Target, a KTSC domain-containing protein from Betaproteobacteria: MEQRPLRGGTLRAGAYDAREQRLELTFTDHSVRVFKGVPHEVWQRLLSAANPGAYFDDRIADEYPSQRGSPRASADARAKLDDLFGGPAAGED

Starting design, a minibinder of 92 residues: SLRRIFLKKQLKMIEEVREELLEMFGVKEKEVEGFKPPYPPFEDYKPLMKYIDDYYDKYSPEEISEETRKAMAKMILVLLRNKKKEILKLLN

Predicted starting complex, target first:
């Protein structure tokens, strides 16, 4: 499940599992919500939306059952960690 | 020099990640100072991150306890502390 940055409203990032049809959204307050039964098309529209926060509010927030998720480090934090410890050669590989 | 500028940028990145991990996982600095990892030290970044990534891939978000997430965050914070010490030594 790949995490992608999202900027708009209270959204910070999202990750989607097409096999499970699960959408994990991380918000600016670091809270996480997991939405179930989310079609892949809806994920693609969220990624391509001019305002992902507005799209979420209009098409996702009340349309799919959801539950509280656990926080995880952001994609930005992971990239910084990889840079700090991997160096410019991107490892041996 | 360019080397000093590069090293200072690394220190800033370390602080940025450290602050995010402390805030996001509710970890206090004293918890990191006294933290003893449950396994032999994951002193190498790649083995530690493989362990963490495999754990998050194996279990759904609901199955991973807050205590476990905090412990993994603390392991990363220890690596950041050691990296910071290394950089400060090079700047001296």
């Amino acid at each position: 499940m790949e995490q992608r940055p999202l900027r708009g409203g209270t959204l910070r990032a999202g990750a989607y599992d097409a096999r499970e049809q699960r959408l994990e959204l991380t918000f600016t307050d670091h809270s996480v919500r997991v939405f179930k039964g989310v079609p892949h098309e809806v994920w693609q529209r969220l990624l391509s939306a001019a305002n992902p926060g507005a799209y979420f509010d209009d098409r996702i927030a009340d349309e799919y059952p959801s539950q509280r998720g656990s926080p995880r480090a952001s994609a930005d934090a992971r990239a910084k960690l990889d840079d700090l410890f991997g160096g410019p050669a991107a490892g041996e590989d | 020099s360019l080397r000093r500028i590069f090293l200072k940028k690394q220190l800033k990145m370390i602080e940025e990640v450290r602050e995010e991990l402390l805030e996001m996982f509710g970890v206090k600095e004293k918890e990191v100072e006294g933290f003893k990892p449950p396994y032999p030290p994951f002193e190498d970044y790649k083995p530690l991150m493989k362990y963490i990534d495999d754990y998050y891939d194996k279990y759904s978000p609901e199955e991973i306890s807050e205590e476990t997430r905090k412990a993994m965050a603390k392991m990363i914070l220890v690596l950041l502390r050691n990296k910071k010490k290394e950089i400060l030594k090079l700047l001296n």

The site combined a helical stretch of the target, from A77 to F85, with the preceding loop and the nearby R22 and H30. Binder helices 1, 3 and 4 surrounded the target's hydrophobic L81, L84 and F85, while binder E16, D53 and E62 formed salt bridges with target K80, R78 and R22, respectively. All structures, and all verdicts on whether binding rose, fell or held, came from computation rather than measurement.

The first step, E20D/K46R, left predicted binding about unchanged. Binder E20, in helix 1, had hydrogen-bonded to target S74, including its backbone, whereas K46 in helix 3 had no stable partner. Both mutations preserved charge, although aspartate has a shorter reach than glutamate. The variant could not be placed reliably, so the fate of those bonds was unknown, and the starting design was retained.

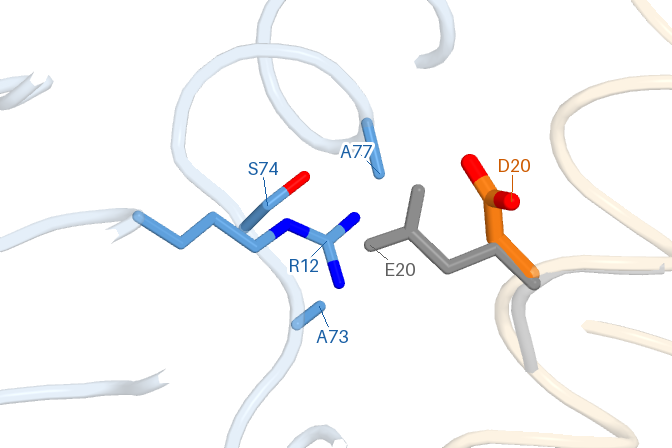
E20D overlaid on the earlier pose near target R12, A73, S74 and A77, with the old side chain gray, the new one orange and target residues blue. Dashes in these pictures mark polar contacts in a single prediction; the text counts only contacts that most of the models share.

With M13R/K83V, predicted affinity fell. Binder M13 in helix 1 had rested against target K80, D83 and L84, and binder K83 in helix 4 against target F85. Arginine brought charge to a largely nonpolar contact and valine shortened the other side chain, but with no dependable pose neither could be singled out. The pair was discarded.

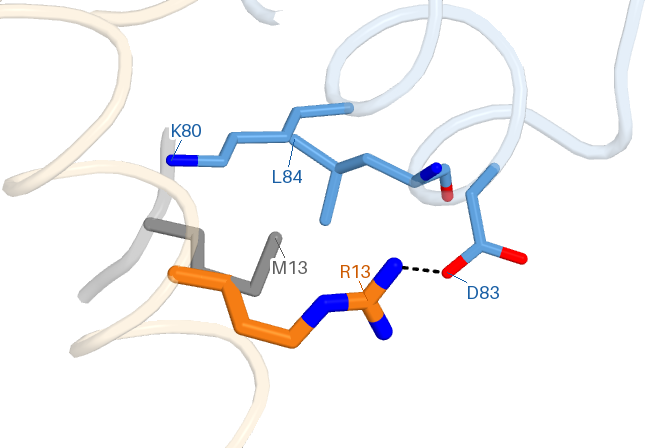
M13R beside target K80, D83 and L84.

P61Y produced a large predicted gain. The proline, in the binder loop between helices 3 and 4, had only grazed target S70, whereas tyrosine lay against target R68, G69 and P71. Its broad ring probably helped by covering loop surface that proline could not reach. Elsewhere, binder Y45 gained a hydrogen bond to target R78, and binder R69 loosened its contact with S70. This became the best design so far.

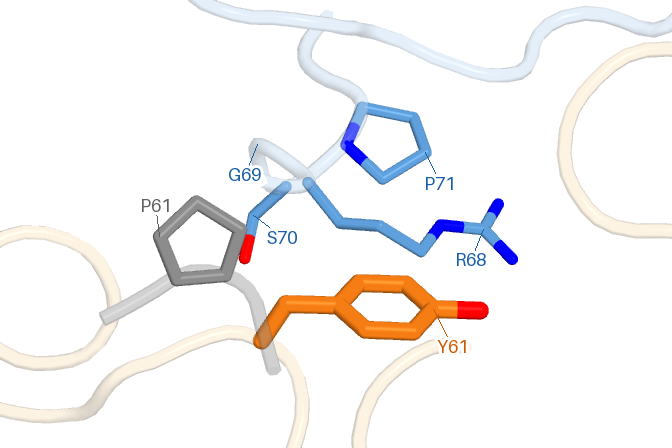
P61Y with target R68, G69, S70 and P71.

Y56E/L80A came out far behind in the prediction and was dropped. Binder Y56 in helix 3 had leaned on target S70 and R72, and L80 in helix 4 on target L81 and F85. No reliable pose emerged. Removing bulky side chains from both parts of the site plausibly cost too much packing, although their separate contributions were unresolved.

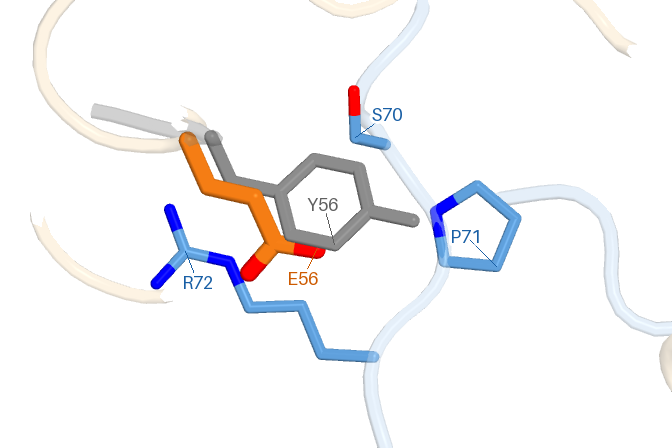
Y56E overlaid on the earlier pose beside target S70, P71 and R72.

After E16Q, predicted affinity was essentially level. This helix 1 residue gave up its salt bridge to target K80, but the similarly sized glutamine still lay against the lysine. The charge pair therefore seemed to contribute little, as is common for salt bridges near solvent. E16 was kept.

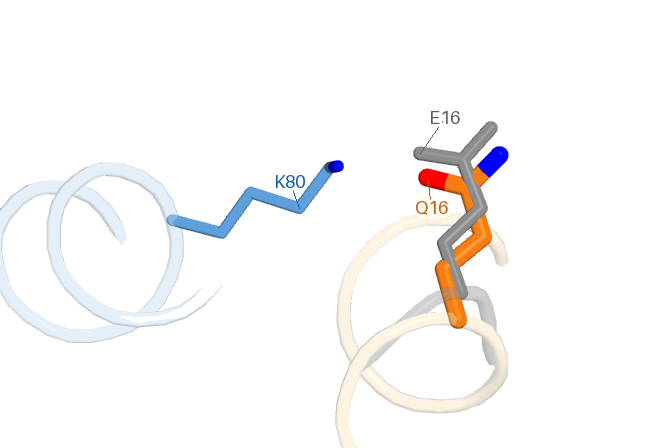
E16Q next to target K80.

E20R/E62N was predicted to destabilize the complex severely and was not adopted. Binder R20 lost the hydrogen bonds to target S74 and merely brushed A73, while loop residue 62 lost its faint contact with target R68. The pose shifted, separating binder M13, V17 and E23 from target D83, A77 and H30, respectively. Arginine cannot accept hydrogen bonds as a carboxylate does, which offered a likely explanation, though E62N may have contributed.

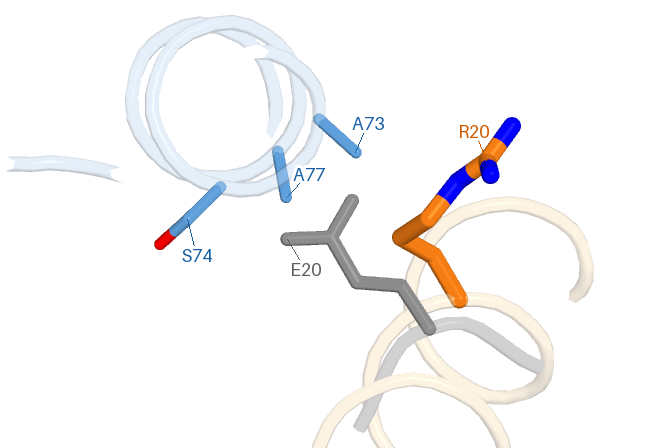
E20R near target A73, S74 and A77.

E20D on its own reduced predicted binding. The aspartate only skimmed target S74 and A77, without the hydrogen bonds, and binder M24 lost contact with target P71. Glutamate's extra methylene apparently mattered for reaching S74. The neutral result of the first step had involved both K46R and a design lacking Y61, and either difference might have masked this cost. E20 stayed.

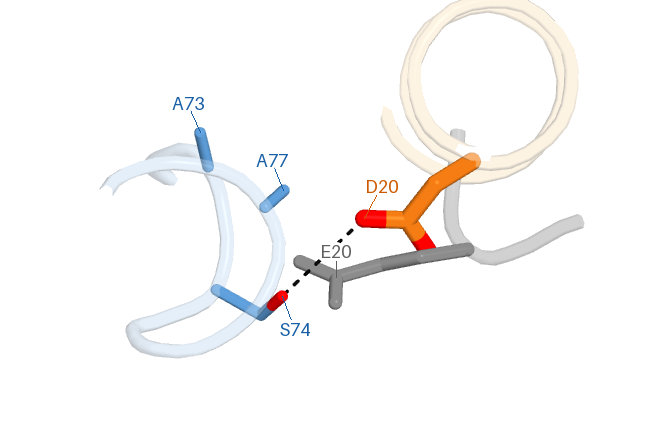
E20D near target A73, S74 and A77.

A large predicted loss followed I64D, which was rejected. The isoleucine, in the binder loop, had made only marginal contact with target S70, and aspartate did little more with R68. However, binder D57 lost a salt bridge to target R72, and Y61 lost its packing against R68. A charged replacement may have disturbed a loop that the hydrophobic isoleucine helped to organize.

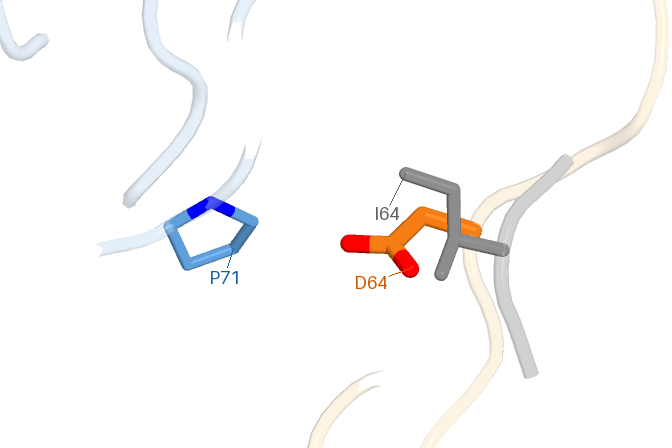
I64D near target P71, with the two designs superimposed.

When M13R was made alone, predicted affinity fell steeply. There was no trustworthy pose to compare with methionine's contacts on target K80, D83 and L84. As with the earlier double mutant, a reasonable inference was that arginine was poorly suited to covering a leucine beside a positively charged lysine. M13 was retained.

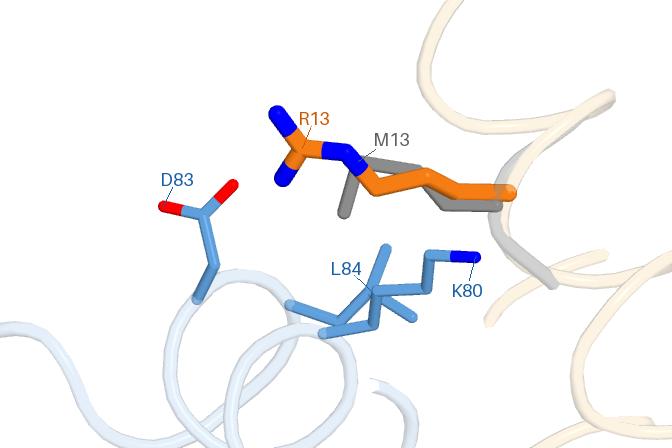
M13R overlaid on the earlier pose beside target K80, D83 and L84.

I14V/E20R also finished far behind in the prediction and was set aside. Valine trimmed the helix 1 side chain that had contacted target L84, and arginine again replaced the hydrogen-bond partner of target S74. The placement of the binder was uncertain. Both variants containing E20R had now fared badly, casting suspicion on that mutation, though it was never tested alone.

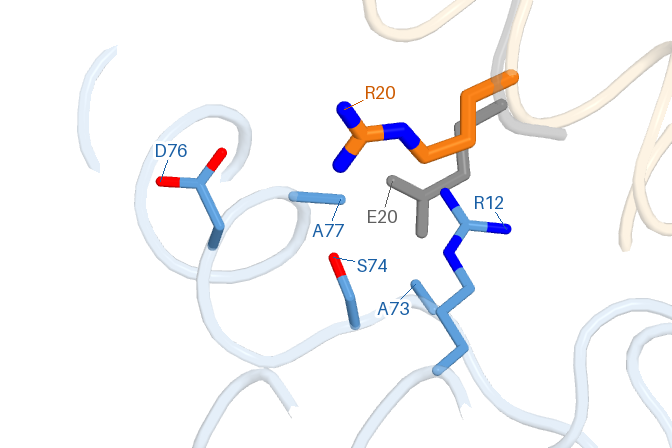
E20R overlaid on the earlier pose among target R12, A73, S74, D76 and A77.

R69Q sharply reduced predicted binding in this background, so R69 remained. The arginine, in binder helix 4, had been only at the fringe of target S70 and P71, and the shorter, neutral glutamine yielded no convincing pose. Such light contacts did not explain the size of the loss.

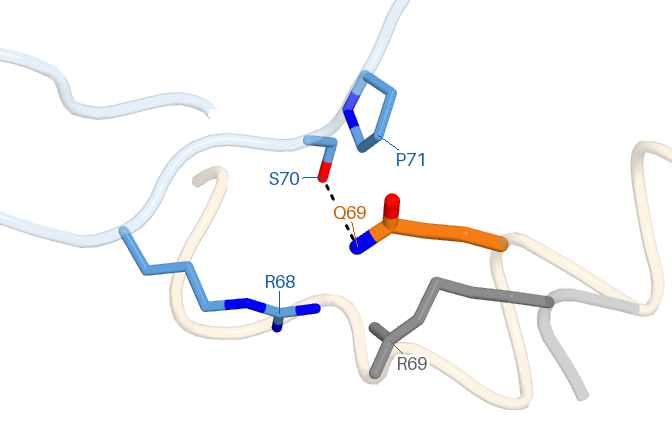
R69Q near target R68, S70 and P71.

Predicted affinity rose with M24I. Methionine at this helix 1 position had spread across target H30, P71, R72 and A73, while isoleucine contacted only H30. Its binder neighbors gained, with E23 hydrogen-bonding to H30 and F25 settling against R72, although the salt bridge from binder D57 to R72 was lost. The compact, branched side chain may have let these neighbors fit better. M24I was carried forward.

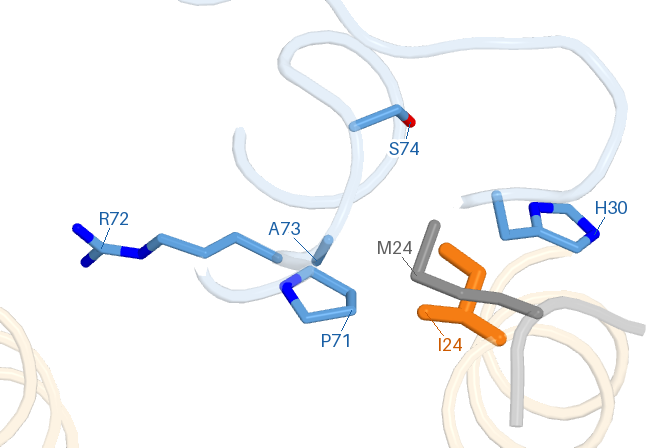
M24I with target H30, P71, R72, A73 and S74.

V17M/L80F brought a predicted loss and was not kept. The larger residues had the same partners as before: target A77, K80 and L81 for binder position 17, and L81 and F85 for position 80. Around them, binder E23, F25 and M49 lost their interactions with target H30, R72 and R78, respectively. The backbone of binder D53 gained a hydrogen bond to R72, and binder D57 paired with target R22 but also approached the like-charged target E24. Added bulk in an already filled region may have forced this rearrangement.

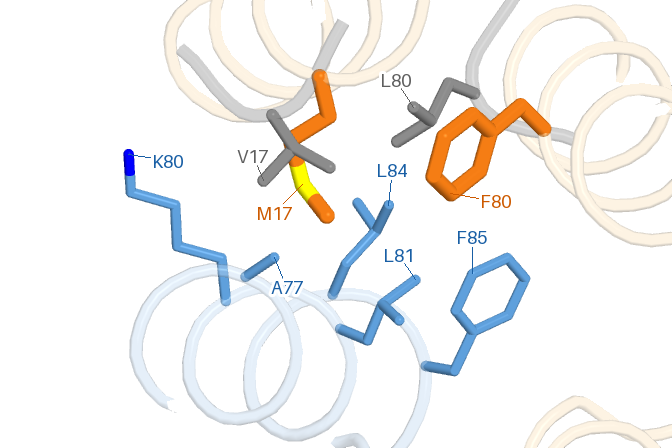
V17M/L80F around target A77, K80, L81, L84 and F85.

R3K/E62V improved predicted binding and became the best design so far. Binder position 3 had no persistent target contact with either residue. In the loop, E62 had glanced off target R68, and valine lightly touched Q67, R68 and S70. The clearer change was nearby: binder Y61 moved from target R68 and G69 to R22 and K36, and binder Y56 gained a hydrogen bond to the backbone of target P71. Proximity suggested that E62V had reseated the loop, but the two mutations were not separated.

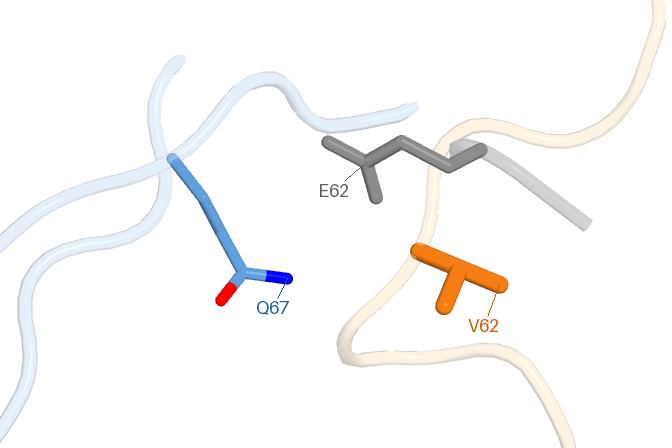
E62V near target Q67, with the two designs superimposed.

I64R caused a steep fall in predicted affinity and was abandoned. Binder I64 by then lay against target S70 and hydrogen-bonded to it through its own backbone, whereas arginine made no lasting contact. Binder Y56 lost S70, Y61 lost target K36, and E63 lost its salt bridge to target R68; a new hydrogen bond from binder R69 to S70 did not compensate. With either charge now disfavored at position 64, a nonpolar side chain appeared necessary to support the loop.

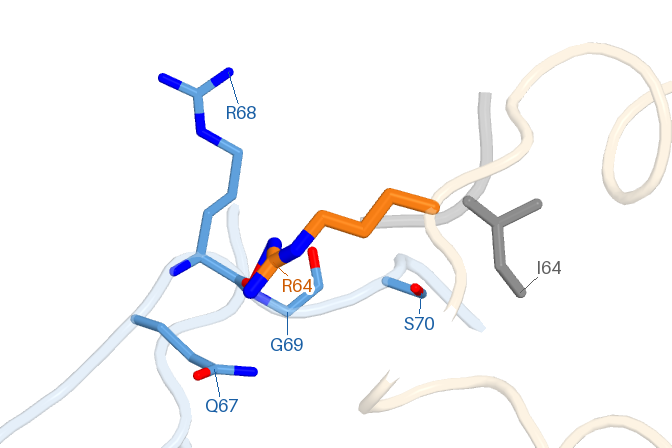
I64R beside target Q67, R68, G69 and S70.

E63Y/R69Q came out ahead in the prediction and was adopted. In the binder loop, tyrosine exchanged the salt bridge with target R68 for a hydrogen bond, kept the packing against R68 and G69, and extended it to S70. Binder Q69 retained arginine's contact with target P71 but not with S70. The ring may thus have taken over surface that glutamine vacated. Since R69Q alone had been costly in an earlier design, its effect seemed to depend on its surroundings, or else was outweighed by E63Y.

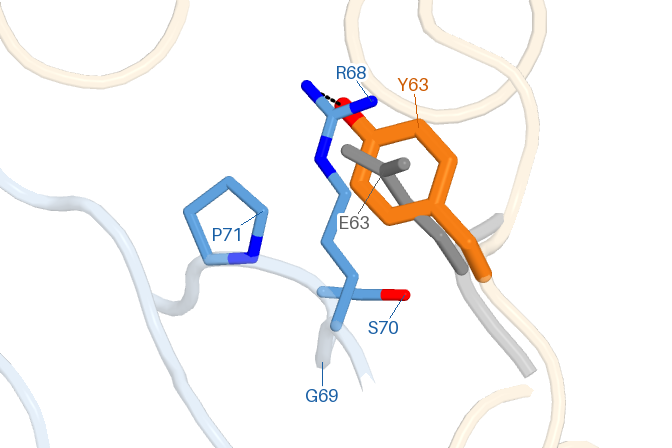
E63Y with target R68, G69, S70 and P71.

The best design overall carried R3K/M24I/P61Y/E62V/E63Y/R69Q. It had a confidently modelled interface and predicted binding far better than that of the starting design.

Final sequence: SLKRIFLKKQLKMIEEVREELLEIFGVKEKEVEGFKPPYPPFEDYKPLMKYIDDYYDKYSYVYISEETQKAMAKMILVLLRNKKKEILKLLN

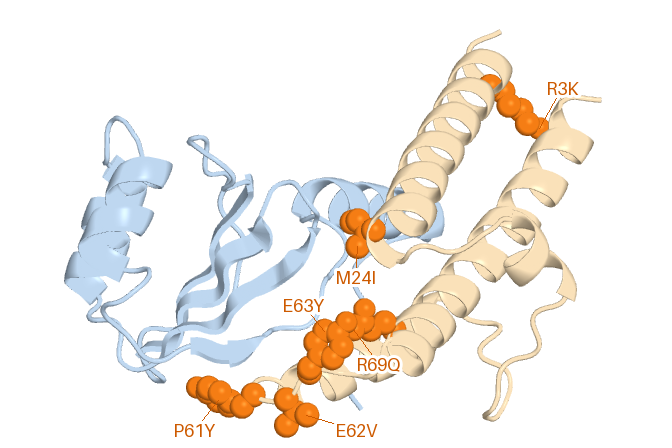
The final complex, with the target pale blue, the binder pale orange and side chains that differ from the start shown as orange spheres.

Taken together, the predictions favored a binder that kept a close, largely nonpolar fit around the target helix while covering more of the adjoining loop. Binder M13 and I14 covered target L84, and V17, Y45, I76, L79, L80 and K83 enclosed L81 and F85, although most of these were not tested individually. Polar anchoring came from binder Y45 and D53 at target R78 and, most clearly, from a full-length glutamate at position 20 reaching S74. The charge at position 16 appeared dispensable.

Along the target loop from Q67 to R72, the predictions favored tyrosines at binder positions 56, 61 and 63, with isoleucine at 64; Y61 ultimately also reached target R22 and K36 and hydrogen-bonded to the target's own E20. Isoleucine was preferred to methionine at binder position 24, beside target H30. The changes to avoid, according to the predictions, were arginine at 13, a shortened or oppositely charged residue at 20, either charge at 64, joint enlargement of 17 and 80, joint loss of the large side chains at 56 and 80, and glutamine at 69 without the accompanying changes.